# Exploring nanobody replacements against a Hymenobacter DUF2314 protein

The target is a DUF2314 domain-containing protein from Hymenobacter.

Target sequence: MPARLVGTELAAIVHDVDATLAQPIRQARQKLSSVKKRYAAGLPAGQTLYLTTRIFDSDGQFEQVFVRVSSWQDKIVTGTLANKLEAVHEYQPNQSITFPEQAVLDWTITAADGQEEGNYVGKFIDRLQSKGKE

Starting nanobody: EVQLVESGGGVVQPGRSLRLSCAASGFPFSLFSMHWVRQAPGKGLEWIGNISTGGGTNYNPSLKSLVTISRDDSTNTLYLQMNSLRAEDTAIYYCARYNRYHPSSWYLLDSWGKGTLVTVSS

Backbone model:
Amino acid sequence: MPARLVGTELAAIVHDVDATLAQPIRQARQKLSSVKKRYAAGLPAGQTLYLTTRIFDSDGQFEQVFVRVSSWQDKIVTGTLANKLEAVHEYQPNQSITFPEQAVLDWTITAADGQEEGNYVGKFIDRLQSKGKE
Amino acid sequence: EVQLVESGGGVVQPGRSLRLSCAASGFPFSLFSMHWVRQAPGKGLEWIGNISTGGGTNYNPSLKSLVTISRDDSTNTLYLQMNSLRAEDTAIYYCARYNRYHPSSWYLLDSWGKGTLVTVSS
């Protein structure tokens, strides 16, 4: 059935996505230990830490998600899914998840005024969209 | 410049089928989830469904048996197949791009086409 081929195609798509985003992910991960220390020390009022990771369903479909961090102890992150889920149906909105620090792809600290720090992936995507203007 | 151009609308008789297209340019289409939304005359916006970067789809439960969304990343084209059309399906149909790359923009459809009109009339 065509549905089973979707799993094989999704594995290839994950690889292509990782290759495309490798550079901004590397930049984000290089700063991760300092972000962890800032979170542990307490973020200023109005700031929220999100970590970017990937979740998978039992068929191998995946989604890249923002996780609003509630705990980051040792090398384990716990937080709540901040995305509306579009592909991975086995998770629920606002579900709490726990994942290893090694699965983190990016980080974002938002301020009350809407400014973002980090988010190397989002900024990379913004640059791709703007290249045609130069 | 992000551009989304819908096509395939027109007048169609009840019970018939229609396929709408959305041609995308100016952004890396394969990295974005894409959505279809419609607006009937005098009504608010109604979400039809979406298709993720991996091809997974979600549909408005009230429309699930009547619509199919697909994408062709090699041609940067999004499709909406509609079957068993009814008079209440008369609407302007829009494709839209989902911005998931900034948490401050959650659930924001940040780029829209101009829409294509579908009129279901006997």
């Amino acid at each position: 059935m065509p549905a089973r081929l979707v799993g094989t195609e999704l594995a290839a798509i994950v690889h292509d996505v990782d290759a495309t985003l490798a550079q901004p992910i590397r930049q984000a991960r290089q700063k991760l230990s300092s972000v962890k220390k800032r979170y542990a020390a307490g973020l200023p009022a109005g700031q929220t830490l999100y970590l970017t990771t990937r979740i998978f369903d039992s068929d191998g479909q995946f989604e890249q998600v923002f996780v609003r961090v509630s705990s980051w102890q040792d090398k384990i992150v716990t937080g709540t899914l901040a995305n509306k889920l579009e592909a991975v149906h086995e998770y629920q909105p606002n579900q709490s998840i726990t994942f290893p620090e090694q699965a983190v792809l990016d980080w974002t600290i938002t301020a009350a005024d809407g400014q973002e720090e980090g988010n190397y992936v989002g900024k990379f995507i913004d640059r791709l969209q703007s290249k045609g203007k130069e | 410049e992000v551009q989304l151009v819908e096509s395939g609308g027109g007048v169609v008789q009840p019970g018939r089928s229609l396929r709408l297209s959305c041609a995308a340019s100016g952004f890396p289409f394969s990295l974005f989830s894409m959505h279809w939304v419609r607006q009937a005359p005098g009504k608010g916006l109604e979400w039809i469904g979406n298709i993720s970067t991996g091809g997974g789809t979600n549909y408005n439960p009230s429309l699930k048996s009547l619509v199919t969304i697909s994408r062709d990343d090699s041609t940067n084209t999004l499709y909406l197949q509609m079957n068993s059309l009814r008079a209440e399906d008369t609407a302007i149909y829009y494709c839209a791009r989902y911005n998931r790359y900034h948490p401050s923009s959650w659930y924001l459809l940040d780029s829209w086409g101009k829409g294509t009109l579908v009129t279901v009339s006997s």

All structures and binding effects described here are predicted by computation rather than measured in a laboratory.

## 1. p.Tyr107Gly

Binder Tyr107, in CDR3, only grazes target Ala82. Does a candidate with glycine here gain or lose affinity?

Result: Neither; predicted affinity is about the same. Gly107 brushes target Lys84, and binder Phe27 now meets target Gln129. The ring seems dispensable. The starting design remains the reference, the best design so far and the basis of the next candidate.

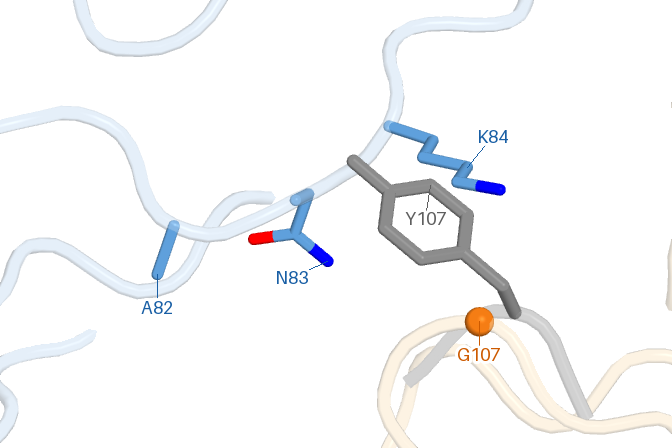
p.Tyr107Gly, with the old side chain gray, the new residue orange, and target Ala82, Asn83 and Lys84 blue. In every panel, a dashed line is a polar contact in that particular model; the text goes by what most predictions agree on, which may be fewer bonds.

## 2. p.Arg100Gly

Binder Arg100, in CDR3, forms a salt bridge with target Glu63 and a hydrogen bond to the backbone of target Gln64. Is glycine predicted to strengthen or weaken binding?

Result: It is predicted to strengthen it, and this candidate becomes the reference. Gly100 scarcely reaches target Phe66, but binder Ser33 and Asn50 add contacts with target Glu86, and binder Phe27 meets target Gln129. Removing a bulky side chain may let the surrounding interface settle, outweighing the lost salt bridge.

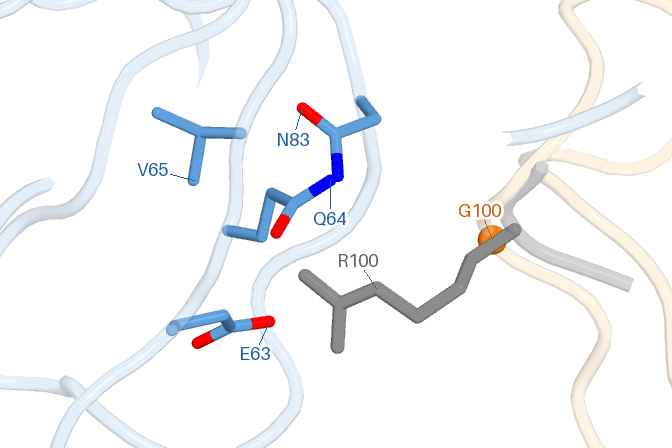
p.Arg100Gly beside target Glu63, Gln64 and Asn83.

## 3. p.Leu31Glu and p.Tyr107Ile

Binder Leu31, in CDR1, rests against target Val17 and Ile125, while binder Tyr107 now hydrogen-bonds to the backbone of target Ala82. Are these replacements likely to hurt the interaction?

Result: Yes, the predicted harm is large, and no reliable pose emerges. A carboxylate would plausibly suit those hydrophobic helix residues poorly, although neither replacement is tested alone.

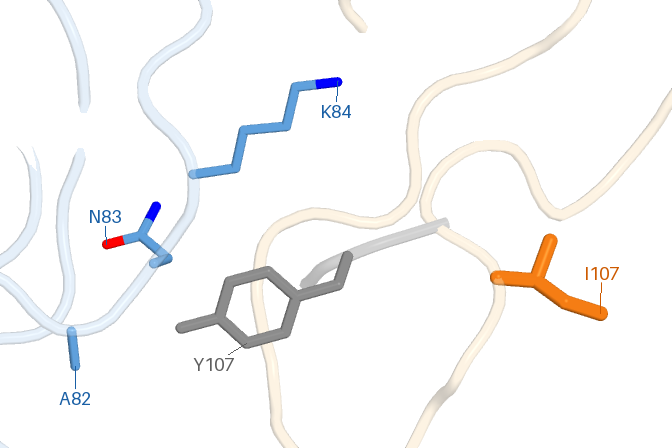
p.Tyr107Ile overlaid on the reference pose, near target Ala82, Asn83 and Lys84.

## 4. p.Pro103His

Binder Pro103, in CDR3, lies against Thr110 on a target strand. What does histidine here do to binding?

Result: It severely impairs predicted binding, leaving the nanobody's placement uncertain. Proline restricts the backbone and offers a compact nonpolar surface, so histidine may disturb both the loop's shape and its fit.

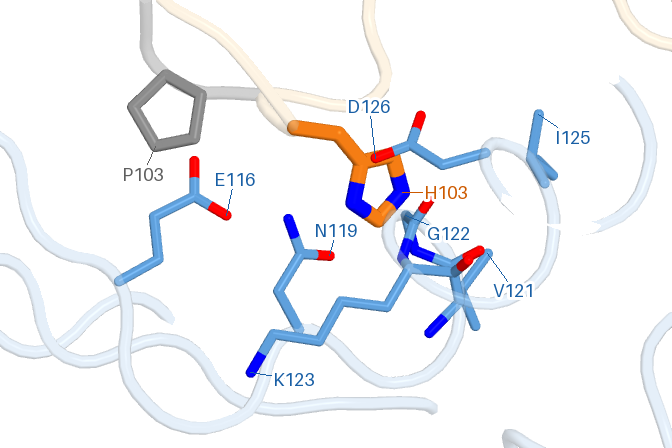
p.Pro103His superimposed on the reference pose, near target Glu116, Asn119 and Asp126.

## 5. p.Pro28Ser and p.Pro103Ser

Binder Pro28, in CDR1, contacts Leu128 on a target helix, and binder Pro103 contacts target Thr110. How does predicted affinity change when both become serine?

Result: It falls sharply, with no dependable pose. Serine could loosen both loops and weaken their nonpolar contacts, but the two effects cannot be separated.

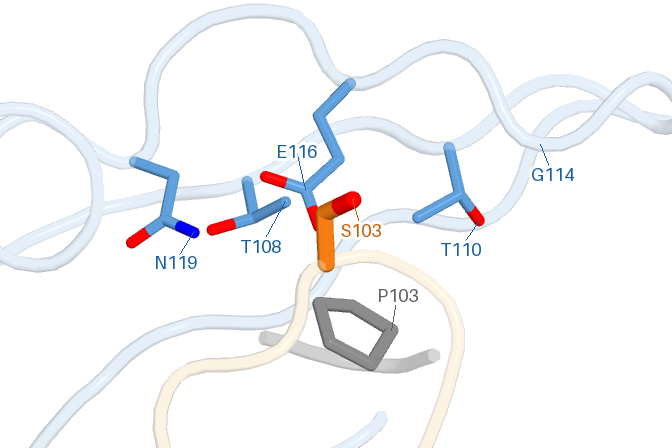
p.Pro103Ser placed on the reference pose, near target Thr108, Thr110 and Glu116.

## 6. p.Ser52Arg and p.His102Ser

Binder Ser52, in CDR2, touches target Ala87. Binder His102, in CDR3, hydrogen-bonds to target Glu116, Asn119 and Asp126 and lies against target Gly122. Does this pair of replacements weaken or strengthen the nanobody's grip?

Result: It greatly weakens the predicted grip, and the complex cannot be modelled with confidence. Serine is probably too short to span histidine's partners, while arginine may crowd its own site. Either could be responsible.

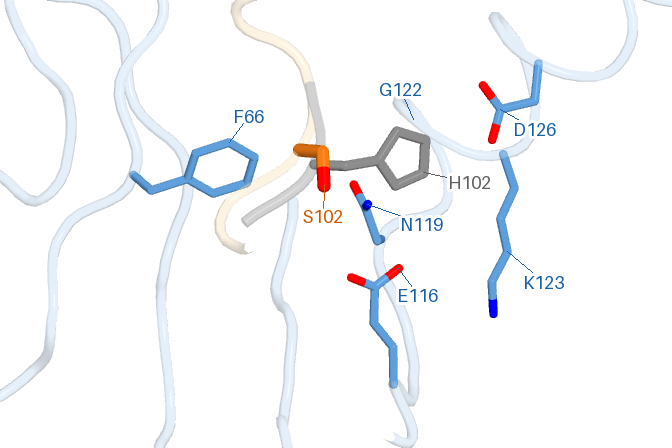
p.His102Ser among target Glu116, Asn119, Gly122 and Asp126.

## 7. p.Gly54Asp and p.Tyr101Phe

Binder Gly54, in CDR2, skims target Leu10, Ile13, Gln61 and Phe62. Binder Tyr101, in CDR3, leans on target Val121 and Ile125, and its backbone hydrogen-bonds to target Asn119. Does this candidate gain or lose affinity?

Result: It loses much predicted affinity and has no trustworthy pose. Aspartate brings charge toward a mostly nonpolar patch and reduces backbone freedom, while phenylalanine keeps the ring but drops its hydroxyl. Both changes might contribute.

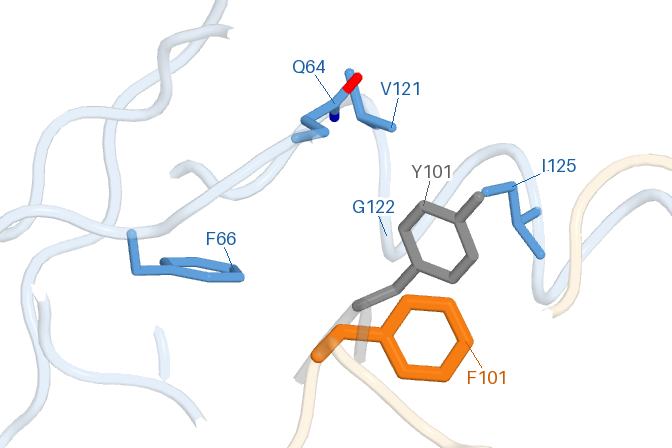
p.Tyr101Phe overlaid on the reference pose, near target Phe66, Val121 and Ile125.

## 8. p.Ser33Gly

Binder Ser33, in CDR1, sits against target Glu86 and hydrogen-bonds to it. Is glycine predicted to strengthen or weaken binding?

Result: It is predicted to weaken it greatly, and the binding arrangement becomes uncertain. Losing the hydroxyl that serves the target's carboxylate may matter here, as may glycine's added flexibility.

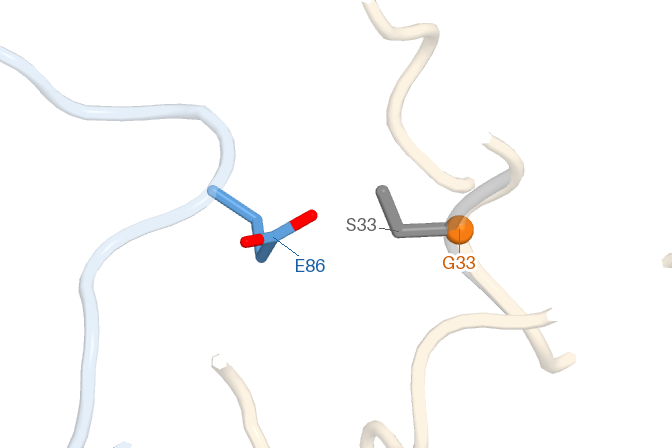
p.Ser33Gly superimposed on the reference pose, beside target Glu86.

## 9. p.Tyr107Gly with Gly100 present

The reference still carries only p.Arg100Gly, and its Tyr107 hydrogen-bonds to the backbone of Ala82 in a target loop. Is glycine at position 107 likely to hurt the interaction in this setting?

Result: No, it is predicted to help, and the new reference carries both glycines. Gly107 makes no persistent target contact, so contacts do not explain the gain. Since the same replacement is neutral alongside Arg100, the two positions may jointly influence how CDR3 sits.

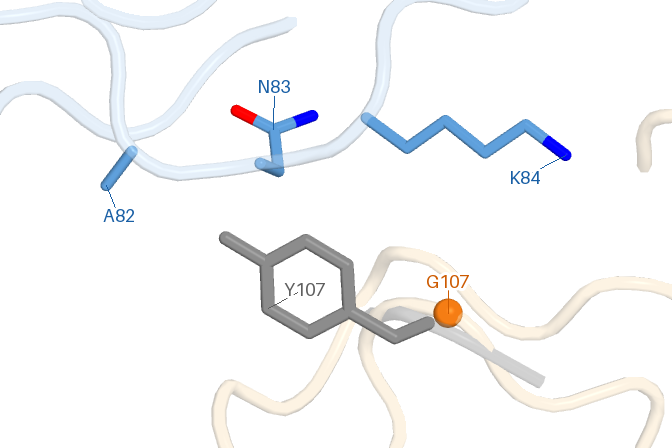
p.Tyr107Gly beside target Ala82, Asn83 and Lys84.

## 10. p.Ser52Asn

Binder Ser52 still rests on target Ala87. What does the larger, similarly polar asparagine do to binding?

Result: It impairs predicted binding. Asn52 also touches target Ala87, so the contacts offer no clear explanation. A preference for a small residue would fit both this candidate and the earlier pair containing Arg52.

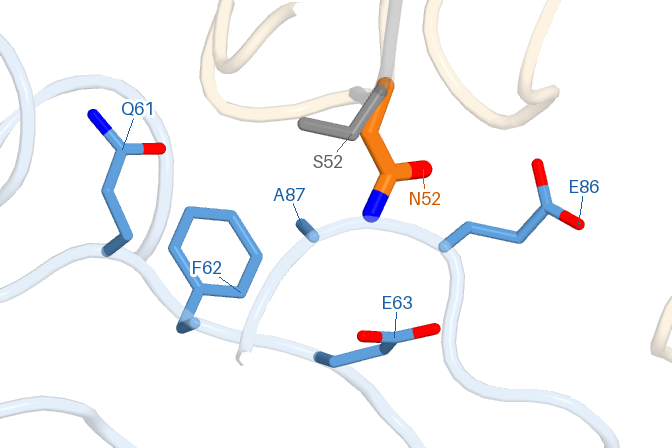
p.Ser52Asn near target Glu63, Glu86 and Ala87.

## 11. p.Gly100Tyr

Binder Gly100 makes only glancing contact with target Phe66. How does predicted affinity change with tyrosine here?

Result: It falls steeply. Tyr100 merely brushes target Gln64, Phe66 and Asn83. Binder Leu31 leaves target Ile125, and binder Ser33 and Asn50 lose their added contacts with target Glu86. As with arginine, bulk here appears to cost contacts elsewhere.

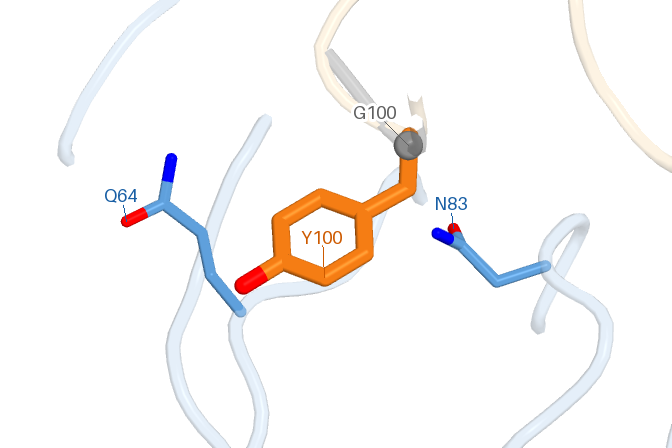
p.Gly100Tyr beside target Gln64 and Asn83.

## 12. p.Tyr98Arg and p.Trp106Asp

In the binder's CDR3, Tyr98 lies against target Glu86, and Trp106 covers target Tyr50, Phe66, Ala82 and Asn83. Does exchanging both rings for charged groups weaken or strengthen the grip?

Result: Neither; the predicted grip is essentially unchanged, and the reference stays. Arg98 forms salt bridges with target Glu63 and Glu86, Asp106 hydrogen-bonds to target Asn83, and both bond to the backbone of target Lys84. Binder Ser104 also gains a hydrogen bond to target Glu116.

However, tryptophan's aromatic packing disappears, and binder Ser33, Asn50 and Ser52 lose contacts around target Glu86 and Ala87. Gains and losses may cancel, especially as charged groups must shed water to pair up.

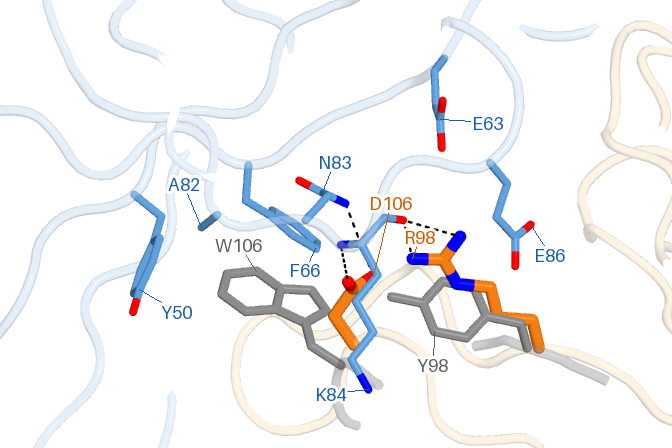
p.Tyr98Arg and p.Trp106Asp among target Glu63, Phe66, Asn83, Lys84 and Glu86.

## 13. p.Pro103Leu

Binder Pro103 now nestles against the target strand residues Phe66, Thr108 and Thr110. Does a candidate with leucine here gain or lose affinity?

Result: It suffers a large loss of predicted affinity and yields no reliable pose. Hydrophobicity alone appears insufficient. Together with the histidine and serine candidates, this suggests that proline's compact shape or backbone constraint matters.

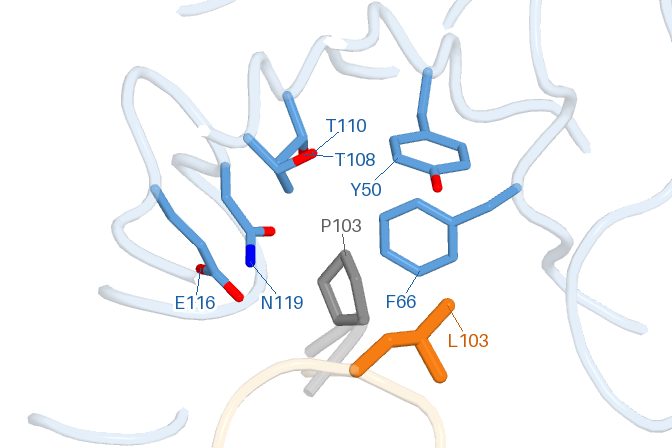
p.Pro103Leu placed on the reference pose, near target Tyr50, Phe66, Thr108 and Thr110.

## 14. p.Thr53Ile and p.Trp106Ile

Binder Thr53, in CDR2, touches target Phe62, while binder Trp106 spans target Tyr50, Phe66, Ala82 and Asn83. Is isoleucine at both positions predicted to strengthen or weaken binding?

Result: It is predicted to strengthen it, and both replacements join the reference. The pose shifts: Ile53 meets target Gln64, and Ile106 keeps tryptophan's partners except target Tyr50. Binder Leu31 trades target Ile125 for Thr20, binder Phe32 takes over from Phe27 at target Gln129, and binder Ser52 reaches target Glu63. Binder Ser33 loses its hydrogen bond to target Glu86.

The branched nonpolar side chains may allow a better overall fit, though neither can be credited alone.

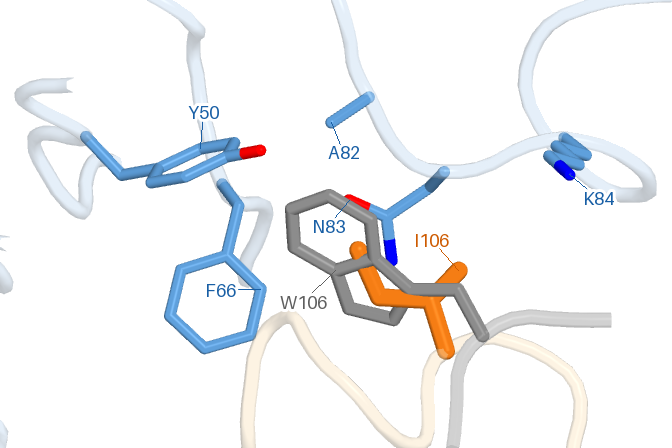
p.Trp106Ile among target Tyr50, Phe66, Ala82 and Asn83.

## 15. p.Gly100Asp

Binder Gly100 still only grazes target Phe66. Is aspartate here likely to hurt the interaction?

Result: Yes, it is predicted to hurt. Asp100 sits close to target Glu63, where the like charges probably repel. The pose shifts again, restoring hydrogen bonds from binder Ser33 and His35 to target Glu86 but undoing the new contacts of binder Leu31, Phe32 and Ser52.

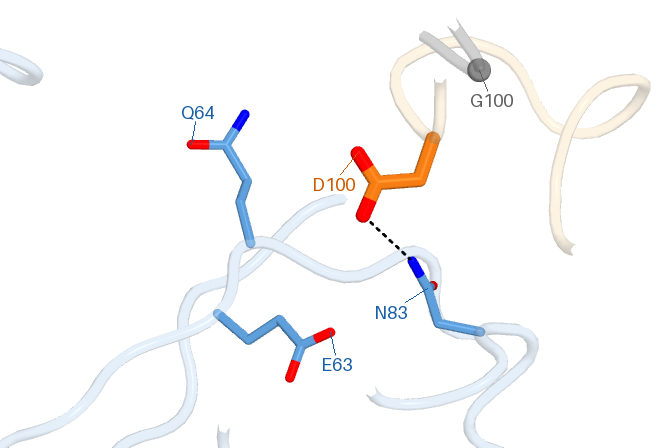
p.Gly100Asp beside target Glu63, Gln64 and Asn83.

## 16. p.Tyr59Glu

Binder Tyr59, in CDR2, hydrogen-bonds through its backbone to His89 on a target helix. What does glutamate here do to binding?

Result: It impairs predicted binding, and the reference is retained. Glu59 has no lasting target contact. Although glutamate offers the same backbone groups, the tyrosine ring may help hold them in position.

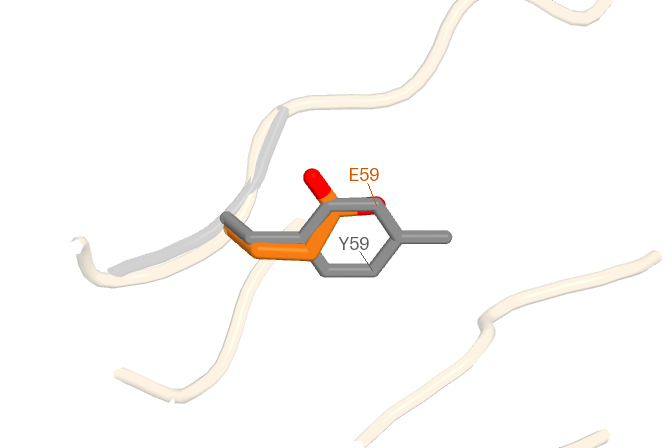
p.Tyr59Glu, with the earlier binder overlaid on the new pose and no target residue near enough to draw.

## What the predictions favor

The best design overall is candidate 14, carrying p.Thr53Ile, p.Arg100Gly, p.Trp106Ile and p.Tyr107Gly. Its predicted binding is far better than the starting design's, and its interface is modelled with confidence.

Final nanobody: EVQLVESGGGVVQPGRSLRLSCAASGFPFSLFSMHWVRQAPGKGLEWIGNISIGGGTNYNPSLKSLVTISRDDSTNTLYLQMNSLRAEDTAIYYCARYNGYHPSSIGLLDSWGKGTLVTVSS

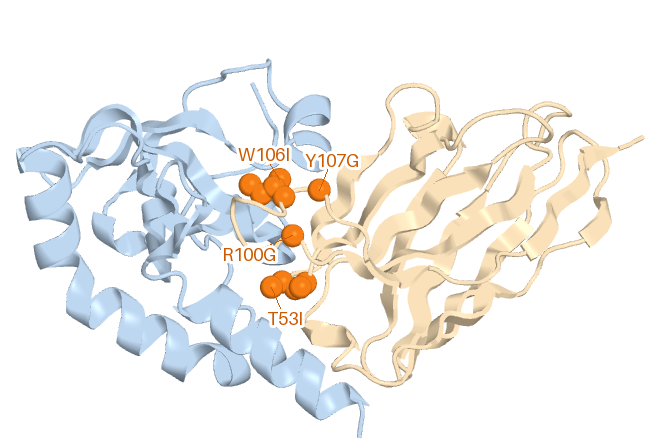
The whole final complex, with the target pale blue, the binder pale orange and side chains that differ from the start as orange spheres.

The predictions favor a CDR3 that combines polar bonds with compact packing. Binder His102 bonds to target Glu116, Asn119 and Asp126, and binder Tyr101 rests on target Ile125, although neither is replaced alone. Binder Pro103 fits against target Tyr50, Phe66, Thr108 and Thr110, and the binder's nonpolar Ile106 covers target Phe66, Ala82 and Asn83. Glycine is preferred at binder position 100 and, once that is present, at 107.

In CDR1, nonpolar Pro28, Leu31 and Phe32 suit the target's helices. In CDR2, small Ser52 and nonpolar Ile53 meet target Glu63 and Gln64, while binder Gly54 and Gly56 pair backbone to backbone with target Phe62. Binder Tyr59 is worth keeping near target His89. Binder Ser33 is favored over glycine where tested, even though its hydrogen bond is absent from the final pose.

The predictions argue against replacing binder Pro103, enlarging binder Ser52, or putting bulk or negative charge at binder position 100. Acidic residues facing the target's nonpolar patches also look risky, though that evidence comes from paired replacements. Overall, this target appears to favor well-fitting loops over additional salt bridges.